Biochemist: The target is an HTH asnC-type domain-containing protein: MKLSKTDRLLLNELQRDATRNQNELAELVGMSRTSCWRRIRDFERAGLIERRVALLNPKLAGLNIQVLLMVAMTEHTDDNRQRFERHVSLLPEVTECFSVSGERDYVLHVLVKDMESYNEFLNSKILKHPAVRSASSTFALRRVKYSTVLPLPG

The starting minibinder is: GKKVSVSVKHAKSGDLPDASLEIYAKVDRDENGERVITQDITVVLSKKTSEELAEKLLKKAEKLLKGDANESKLTIIKLN

A model of the two together, with the target as the first chain:
């Protein structure tokens, strides 16, 4: 999908605040109301806009501990990868899991309420899994930046 | 069984965070096939680390030492 300058303005405003009414949004980006609405529908149908969700404040939601968890597997087989990835996909504490290059195999973003919860999660859900050889936990002390606004090329 | 150790590492100069907490865990099997977990807890403190943040990190590390670990070690090195 090729994006015009107006498309980029529209997508940027939507990524910052999707609650603006269509008249307000159209005026802000210099489109007619009908064109603005149609273009948003086009983006949704094409899958460029995947979904619209509320973003919660983790601290106010009681999730006080955020961890970057790096996991190395015992063996690098398709079976081990499939089993571990399936296991992780079912863990509500894990909000993201990346298969990564290097000496580690996965990076997980983990959110829990406190250190006791993290210790239980790590030991019972990660270290007990037969595919896990080692795990390294790095605790986020302060979230300096968090943005869901993608930097559109062009 | 579990072994837990804690160390403090020097963050390299110039681009340091105020502080950090890291846990490294390794899973081994003994001769009977039973899991043996070694956990190394690292607390990194810099001269920019506020006393409040340092106290919070040290309390978190102490809490991990009181968990299910068979052996634990806490080493704290304060840097410049």
């Amino acid at each position: 999908m090729k994006l015009s300058k107006t498309d980029r303005l529209l997508l940027n405003e939507l990524q910052r605040d999707a609650t603006r009414n269509q008249n307000e949004l159209a005026e802000l980006v210099g489109m007619s109301r009908t064109s603005c609405w149609r273009r948003i529908r086009d983006f949704e149908r094409a899958g460029l806009i995947e979904r619209r969700v509320a973003l919660l404040n983790p601290k106010l939601a009681g999730l006080n501990i955020q961890v970057l968890l790096m996991v190395a597997m015992t063996e690098h087989t398709d079976d081990n990868r499939q089993r571990f990835e399936r296991h992780v996909s079912l863990l509500p504490e894990v909000t993201e899991c990346f298969s990564v290059s290097g000496e580690r195999d996965y990076v997980l973003h983990v959110l829990v309420k406190d250190m006791e919860s993290y210790n239980e999660f790590l030991n019972s859900k990660i270290l007990k899994h037969p595919a896990v050889r080692s795990a390294s936990s790095t605790f986020a002390l302060r979230r300096v930046k968090y943005s869901t606004v993608l930097p559109l090329p062009g | 069984g579990k072994k837990v150790s804690v160390s403090v590492k020097h963050a390299k100069s110039g681009d340091l965070p105020d502080a950090s907490l890291e846990i490294y865990a390794k899973v081994d099997r003994d001769e009977n096939g039973e899991r043996v977990i070694t956990q190394d807890i690292t607390v990194v403190l810099s001269k920019k680390t506020s006393e409040e943040l340092a106290e919070k990190l040290l309390k978190k590390a102490e809490k991990l030492l009181k968990g299910d670990a068979n052996e634990s070690k806490l080493t704290i090195i304060k840097l410049n």

Structural biologist: All the structures and binding effects we discuss are computed, not measured.

Biochemist: Binder A25 touches target L127 and pairs backbones with target A135, while binder K60 contacts target M115. True or false: A to F at position 25 with K to L at position 60 weakens binding.

Structural biologist: True, predicted binding is weaker. No reliable pose emerges, and I can't separate the two substitutions.

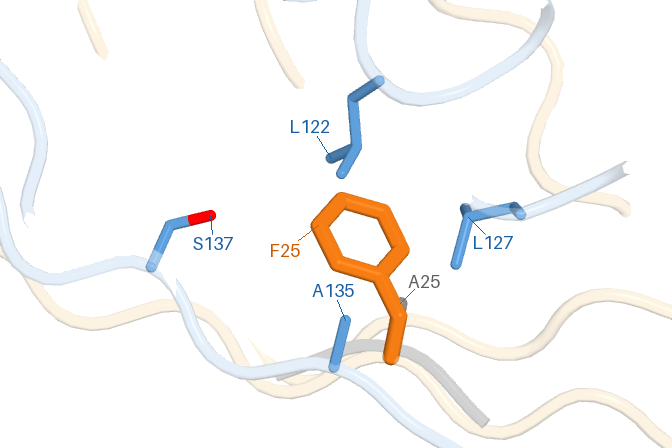
A to F at position 25, with the old side chain gray, the new one orange, and target L122, L127, A135 and S137 blue. The close-ups each come from a single predicted structure, whose polar contacts are dashed; only those that persist from model to model count as bonds in the text.

Biochemist: Should I prioritize A to I at position 25 alone, replacing that same alanine against target L127?

Structural biologist: No, predicted binding falls. The placement is uncertain, but both mutants suggest this strand position has little room for a larger side chain.

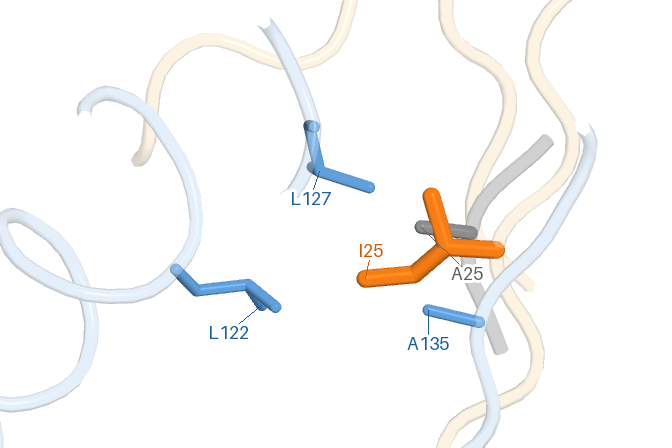
A to I at position 25, with target L122, L127 and A135.

Biochemist: Binder L21 lies against target M115 and F139, pairing backbones with the latter. Is L to Y at position 21 predicted to bind more strongly?

Structural biologist: No, it appears weaker. Without a dependable pose, I can only infer that tyrosine is too bulky or polar for this hydrophobic patch.

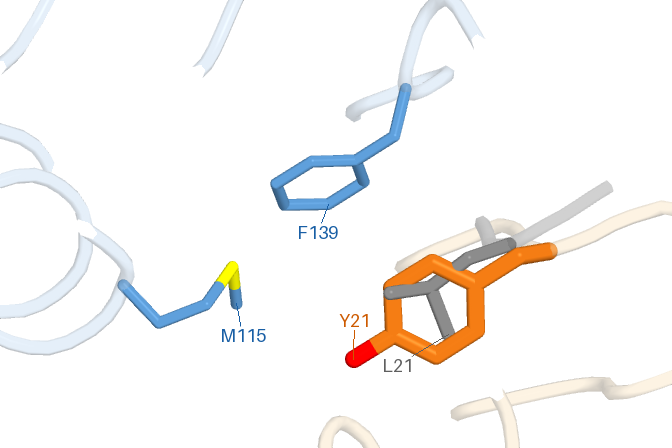
L to Y at position 21, with target M115 and F139.

Biochemist: On the binder's helix, L64 contacts target M115 and N119. True or false: L to V at position 64 costs affinity.

Structural biologist: False, predicted affinity is about the same. A smaller hydrophobic residue may suffice, though its contacts are unresolved.

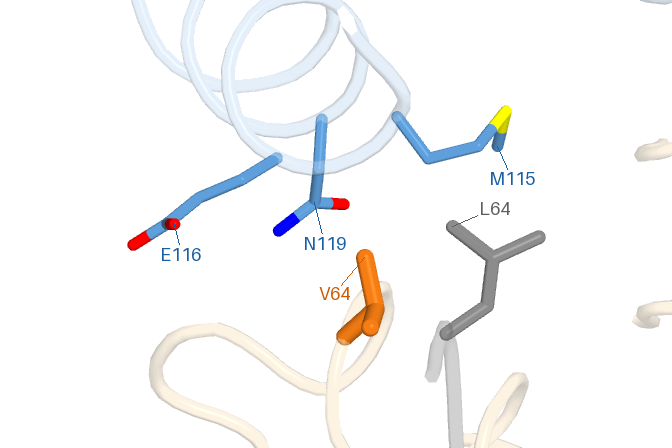
L to V at position 64, with target M115, E116 and N119.

Biochemist: Binder R35 hydrogen-bonds to the target's L127 backbone and leans on target K128. Should I prioritize R to W at position 35?

Structural biologist: No, binding is expected to drop. A rigid ring may fit poorly where flexible arginine sits, but there is no trustworthy pose to confirm it.

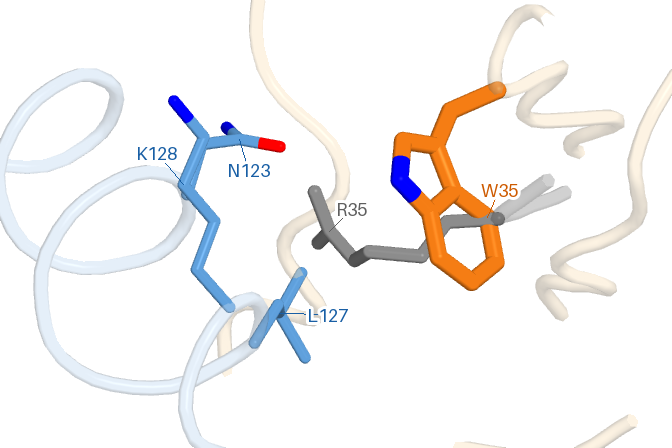
R to W at position 35, overlaid on the parent's pose, with target N123, L127 and K128.

Biochemist: Binder A19 only grazes target L141. Does A to Y at position 19 strengthen predicted binding?

Structural biologist: No, it looks comparable. Tyrosine rests on L141 and binder K63 reaches target M115, but binder Y24 and L64 lose contact with target S136 and N119, respectively. These changes may cancel.

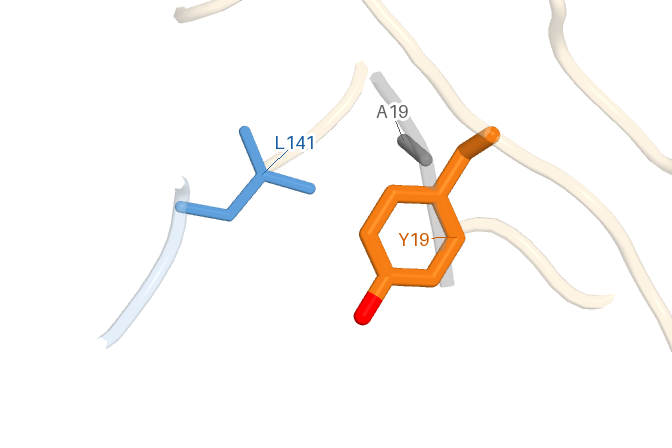
A to Y at position 19, with target L141.

Biochemist: Binder Q39 brushes target N119, L122 and N123, and binder L57 contacts target L141. True or false: Q to F at position 39 with L to K at position 57 binds less well.

Structural biologist: False, it is predicted to bind about as well. Phenylalanine meets target L127, while lysine finds no lasting partner, perhaps trading one hydrophobic contact for another.

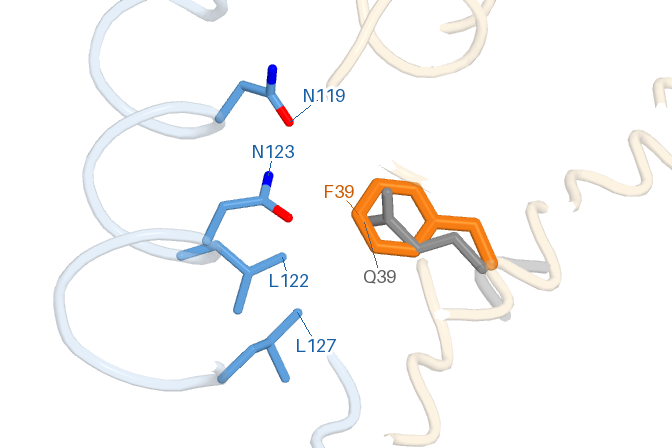
Q to F at position 39, with target N119, L122, N123 and L127.

Biochemist: Should I prioritize K to E at position 60, where the lysine lies along target M115?

Structural biologist: There's no particular reason to, as predicted binding holds level. The pose is uncertain, but the positive charge seems dispensable.

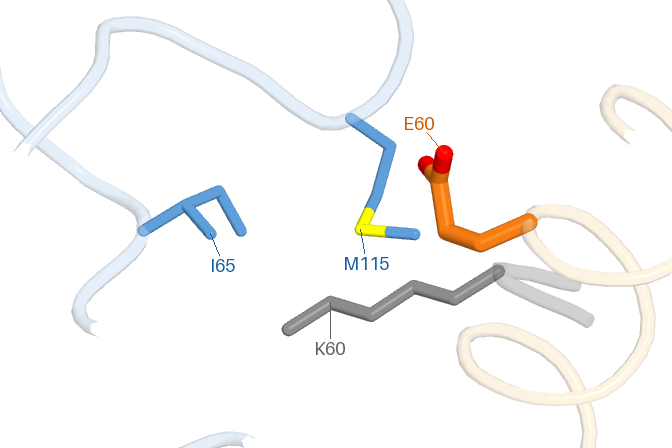
K to E at position 60, with target I65 and M115.

Biochemist: Binder E22 contacts target T138, and binder I37 contacts target L127. Is E to I at position 22 with I to Y at position 37 predicted to bind more tightly?

Structural biologist: No, more weakly. Either losing a polar group or crowding L127 could matter, and no reliable pose distinguishes them.

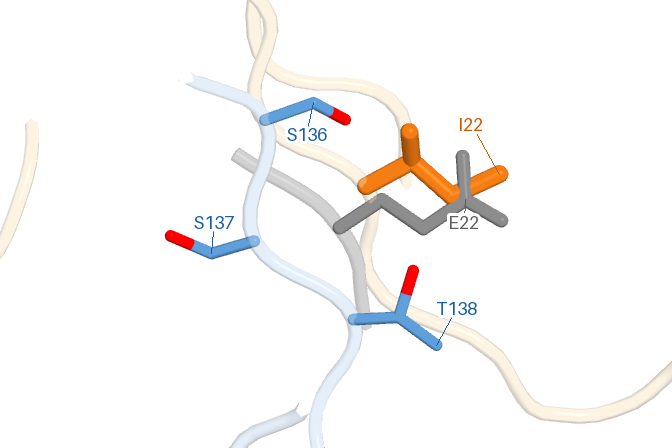
E to I at position 22, with target S136, S137 and T138.

Biochemist: Binder Y24 covers target S134 and S136. True or false: Y to D at position 24 binds less well than the parent sequence.

Structural biologist: False, predicted binding is far better, and this becomes the parent sequence. Aspartate hydrogen-bonds to S136, suggesting that this serine-rich strand prefers a compact acceptor to an aromatic ring. Elsewhere, binder K63 gains contact with target M115 and a backbone hydrogen bond to target N119, while binder L64 exchanges target N119 for F139.

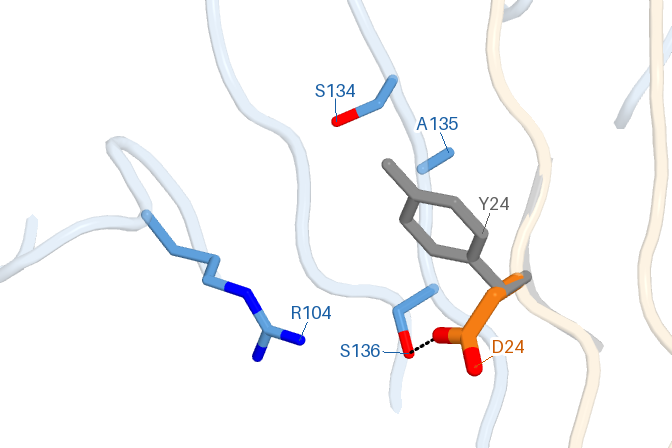
Y to D at position 24, with target R104, S134, A135 and S136.

Biochemist: In this parent, binder L57 just skims target L141. Should I prioritize L to Y at position 57?

Structural biologist: No, predicted binding falls sharply, and the binder has no convincing placement. That faint original contact doesn't explain so large a loss.

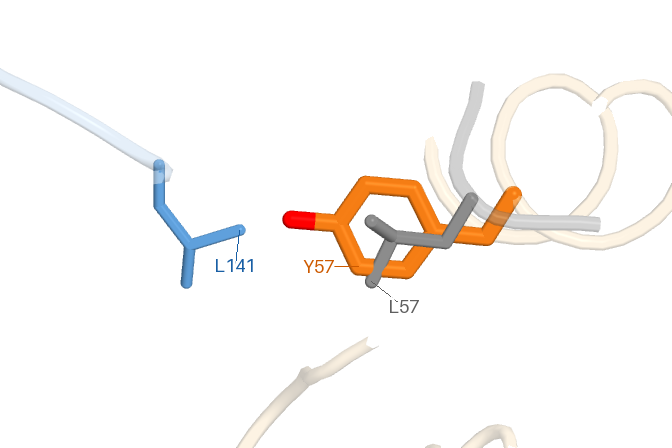
L to Y at position 57, with target L141.

Biochemist: Binder R35 now only brushes target L127, K128, H129, P130 and V132, while binder D68 contacts target N123. Is R to M at position 35 with D to Y at position 68 predicted to bind more strongly?

Structural biologist: No, it appears weaker. Methionine contacts target K128, tyrosine touches target N123 and hydrogen-bonds to target E120, and binder K60 reaches target I65. These contacts leave the decline unexplained, and either substitution could be responsible.

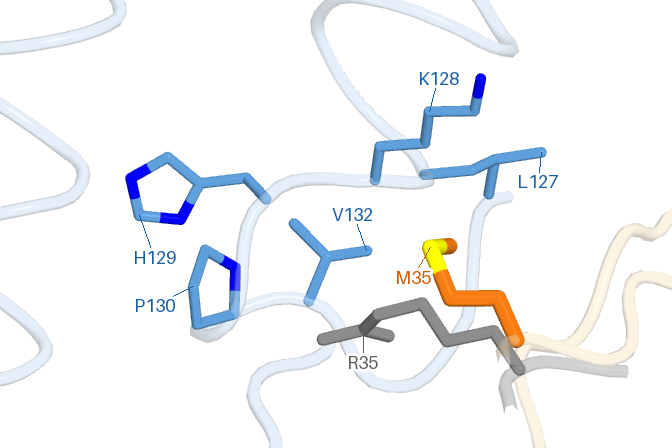
R to M at position 35, with target L127, K128, H129, P130 and V132.

Biochemist: Binder I23 pairs backbones with target S137 and sits against it and target F139. True or false: I to Q at position 23 weakens binding.

Structural biologist: False, modelled binding improves, so the parent sequence now carries Q23 and D24. Glutamine keeps the backbone pairing and adds a hydrogen bond to S137, while binder K26 gains contact with target S134. Satisfying the serine hydroxyl probably outweighs losing the F139 contact.

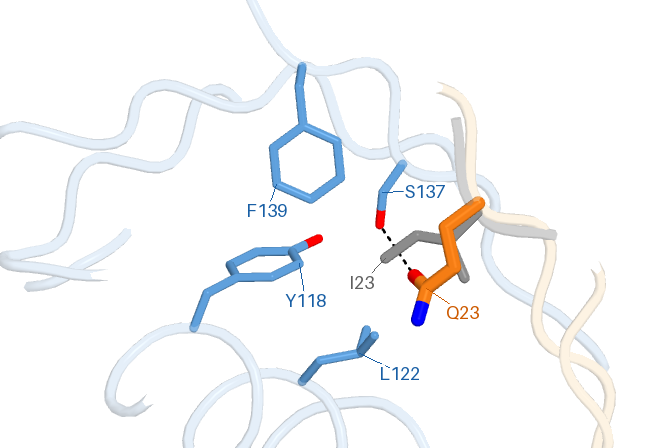
I to Q at position 23, with target Y118, L122, S137 and F139.

Biochemist: Should I prioritize K to Y at position 26, replacing that lysine against target S134?

Structural biologist: Not especially, since predicted binding is essentially unchanged. Tyrosine touches the same serine, which probably offers a ring little extra surface.

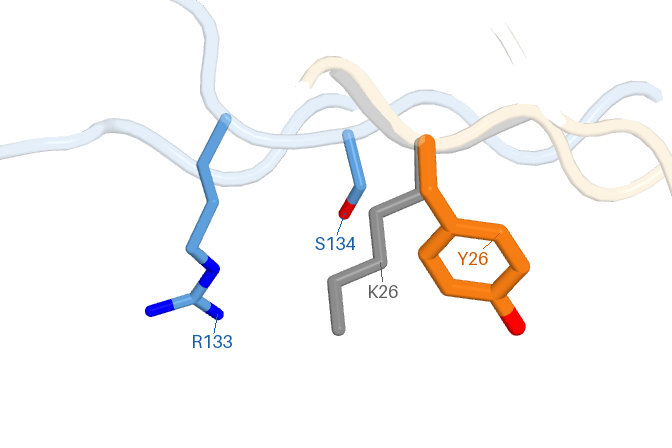
K to Y at position 26, with target R133 and S134.

Biochemist: Binder D24 hydrogen-bonds to target S136. Is D to E at position 24 predicted to bind more strongly?

Structural biologist: No, it appears comparable. Glutamate keeps that bond, rests against S136 and forms a salt bridge with target R104. The hydrogen bond common to both acids may be what counts.

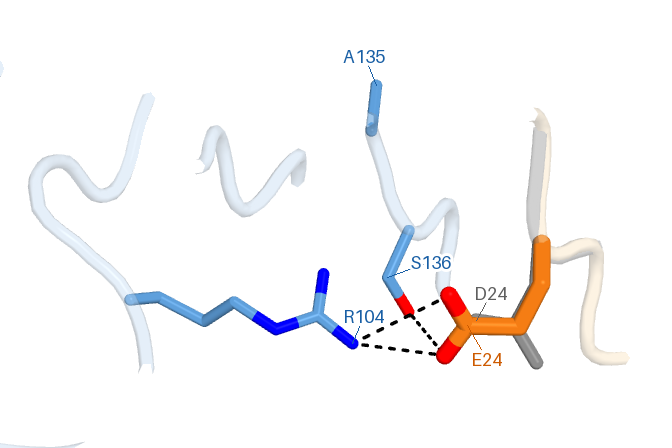
D to E at position 24, with target R104, A135 and S136.

Biochemist: Binder E22 now both touches and hydrogen-bonds to target T138. True or false: E to Q at position 22 loses affinity.

Structural biologist: False, computed affinity is similar. Glutamine retains those contacts and adds hydrogen bonds to target S136 and the target's S137 backbone. They may merely replace bonds to water.

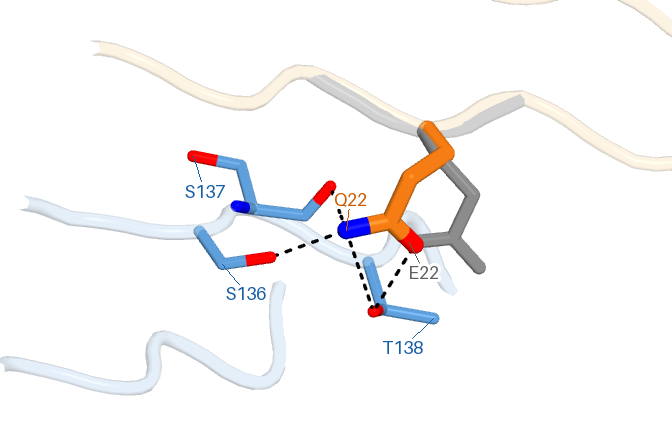
E to Q at position 22, with target S136, S137 and T138.

Biochemist: In this parent, binder R35 bonds to the target's L127 backbone and touches target K128, and binder L64 contacts target M115 and F139. Should I prioritize R to G at position 35 with L to I at position 64?

Structural biologist: There's no clear reason to, because expected binding stays level. Isoleucine keeps both partners. Glycine has no persistent contact, but binder R29 now hydrogen-bonds to the target backbone at L127, H129 and V132, possibly compensating.

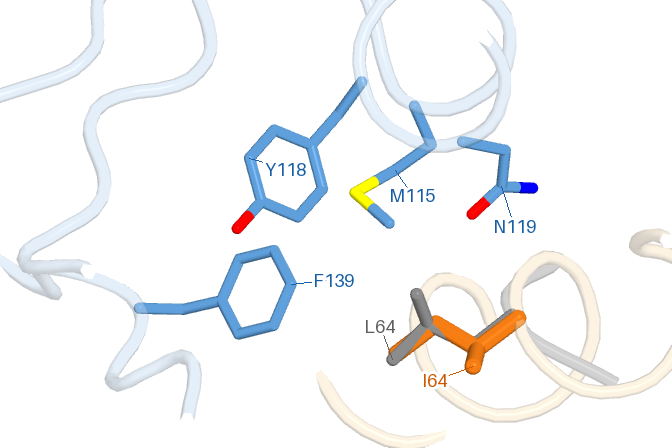
L to I at position 64, with target M115, Y118, N119 and F139.

Biochemist: In a binder loop, G67 scarcely reaches target N119, and its neighbor D68 contacts target N123. Is G to M at position 67 with D to G at position 68 predicted to bind more strongly?

Structural biologist: Yes, it appears stronger, and both substitutions are kept. Methionine lies across target N119, N123 and L127, with a backbone hydrogen bond to N123, which the new glycine only grazes. Binder Q23 also settles against target S137. Methionine plausibly fills space along the target's helical surface while glycine lets the loop adjust, but neither is tested alone.

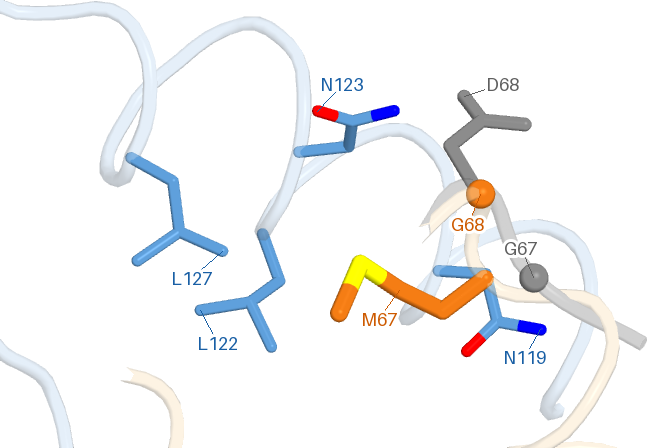
G to M at position 67 and D to G at position 68, with target N119, L122, N123 and L127.

Biochemist: Which mutant ranks highest overall?

Structural biologist: That one, combining binder Q23, D24, M67 and G68. It has a confidently modelled interface and is predicted to bind far better than the start: GKKVSVSVKHAKSGDLPDASLEQDAKVDRDENGERVITQDITVVLSKKTSEELAEKLLKKAEKLLKMGANESKLTIIKLN

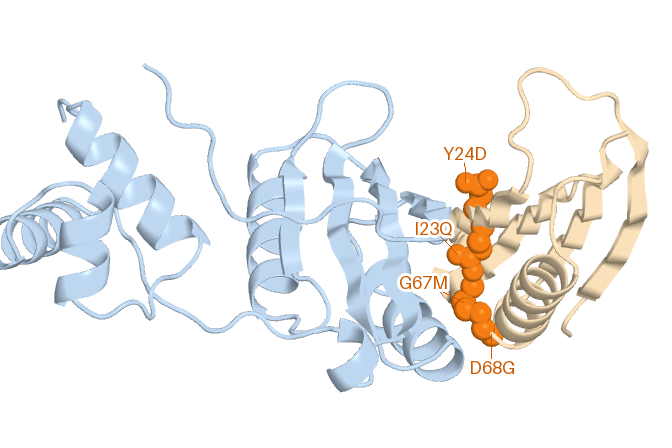
The final complex, with the target pale blue, the binder pale orange, and side chains that differ from the start as orange spheres.

Biochemist: What does this target want from a binder?

Structural biologist: The predictions favor a strand whose positions 21, 23, 25 and 27 pair backbones with target F139, S137, A135 and R133. Facing the target's hydroxyl groups, they favor hydrogen-bonding side chains: glutamate or glutamine at 22, glutamine at 23, and aspartate or glutamate at 24.

They also favor hydrophobic cover nearby. Leucine at binder position 21 and leucine or isoleucine at 64 suit the target's M115 and F139 patch. Binder A25, V27, I37 and M67 gather around target L127, with glycine following the methionine.

They argue against enlarging binder A25, or placing tyrosine at 21 or 57 or tryptophan at 35. Extra contacts alone, as at binder positions 19 and 22, don't assure stronger predicted binding.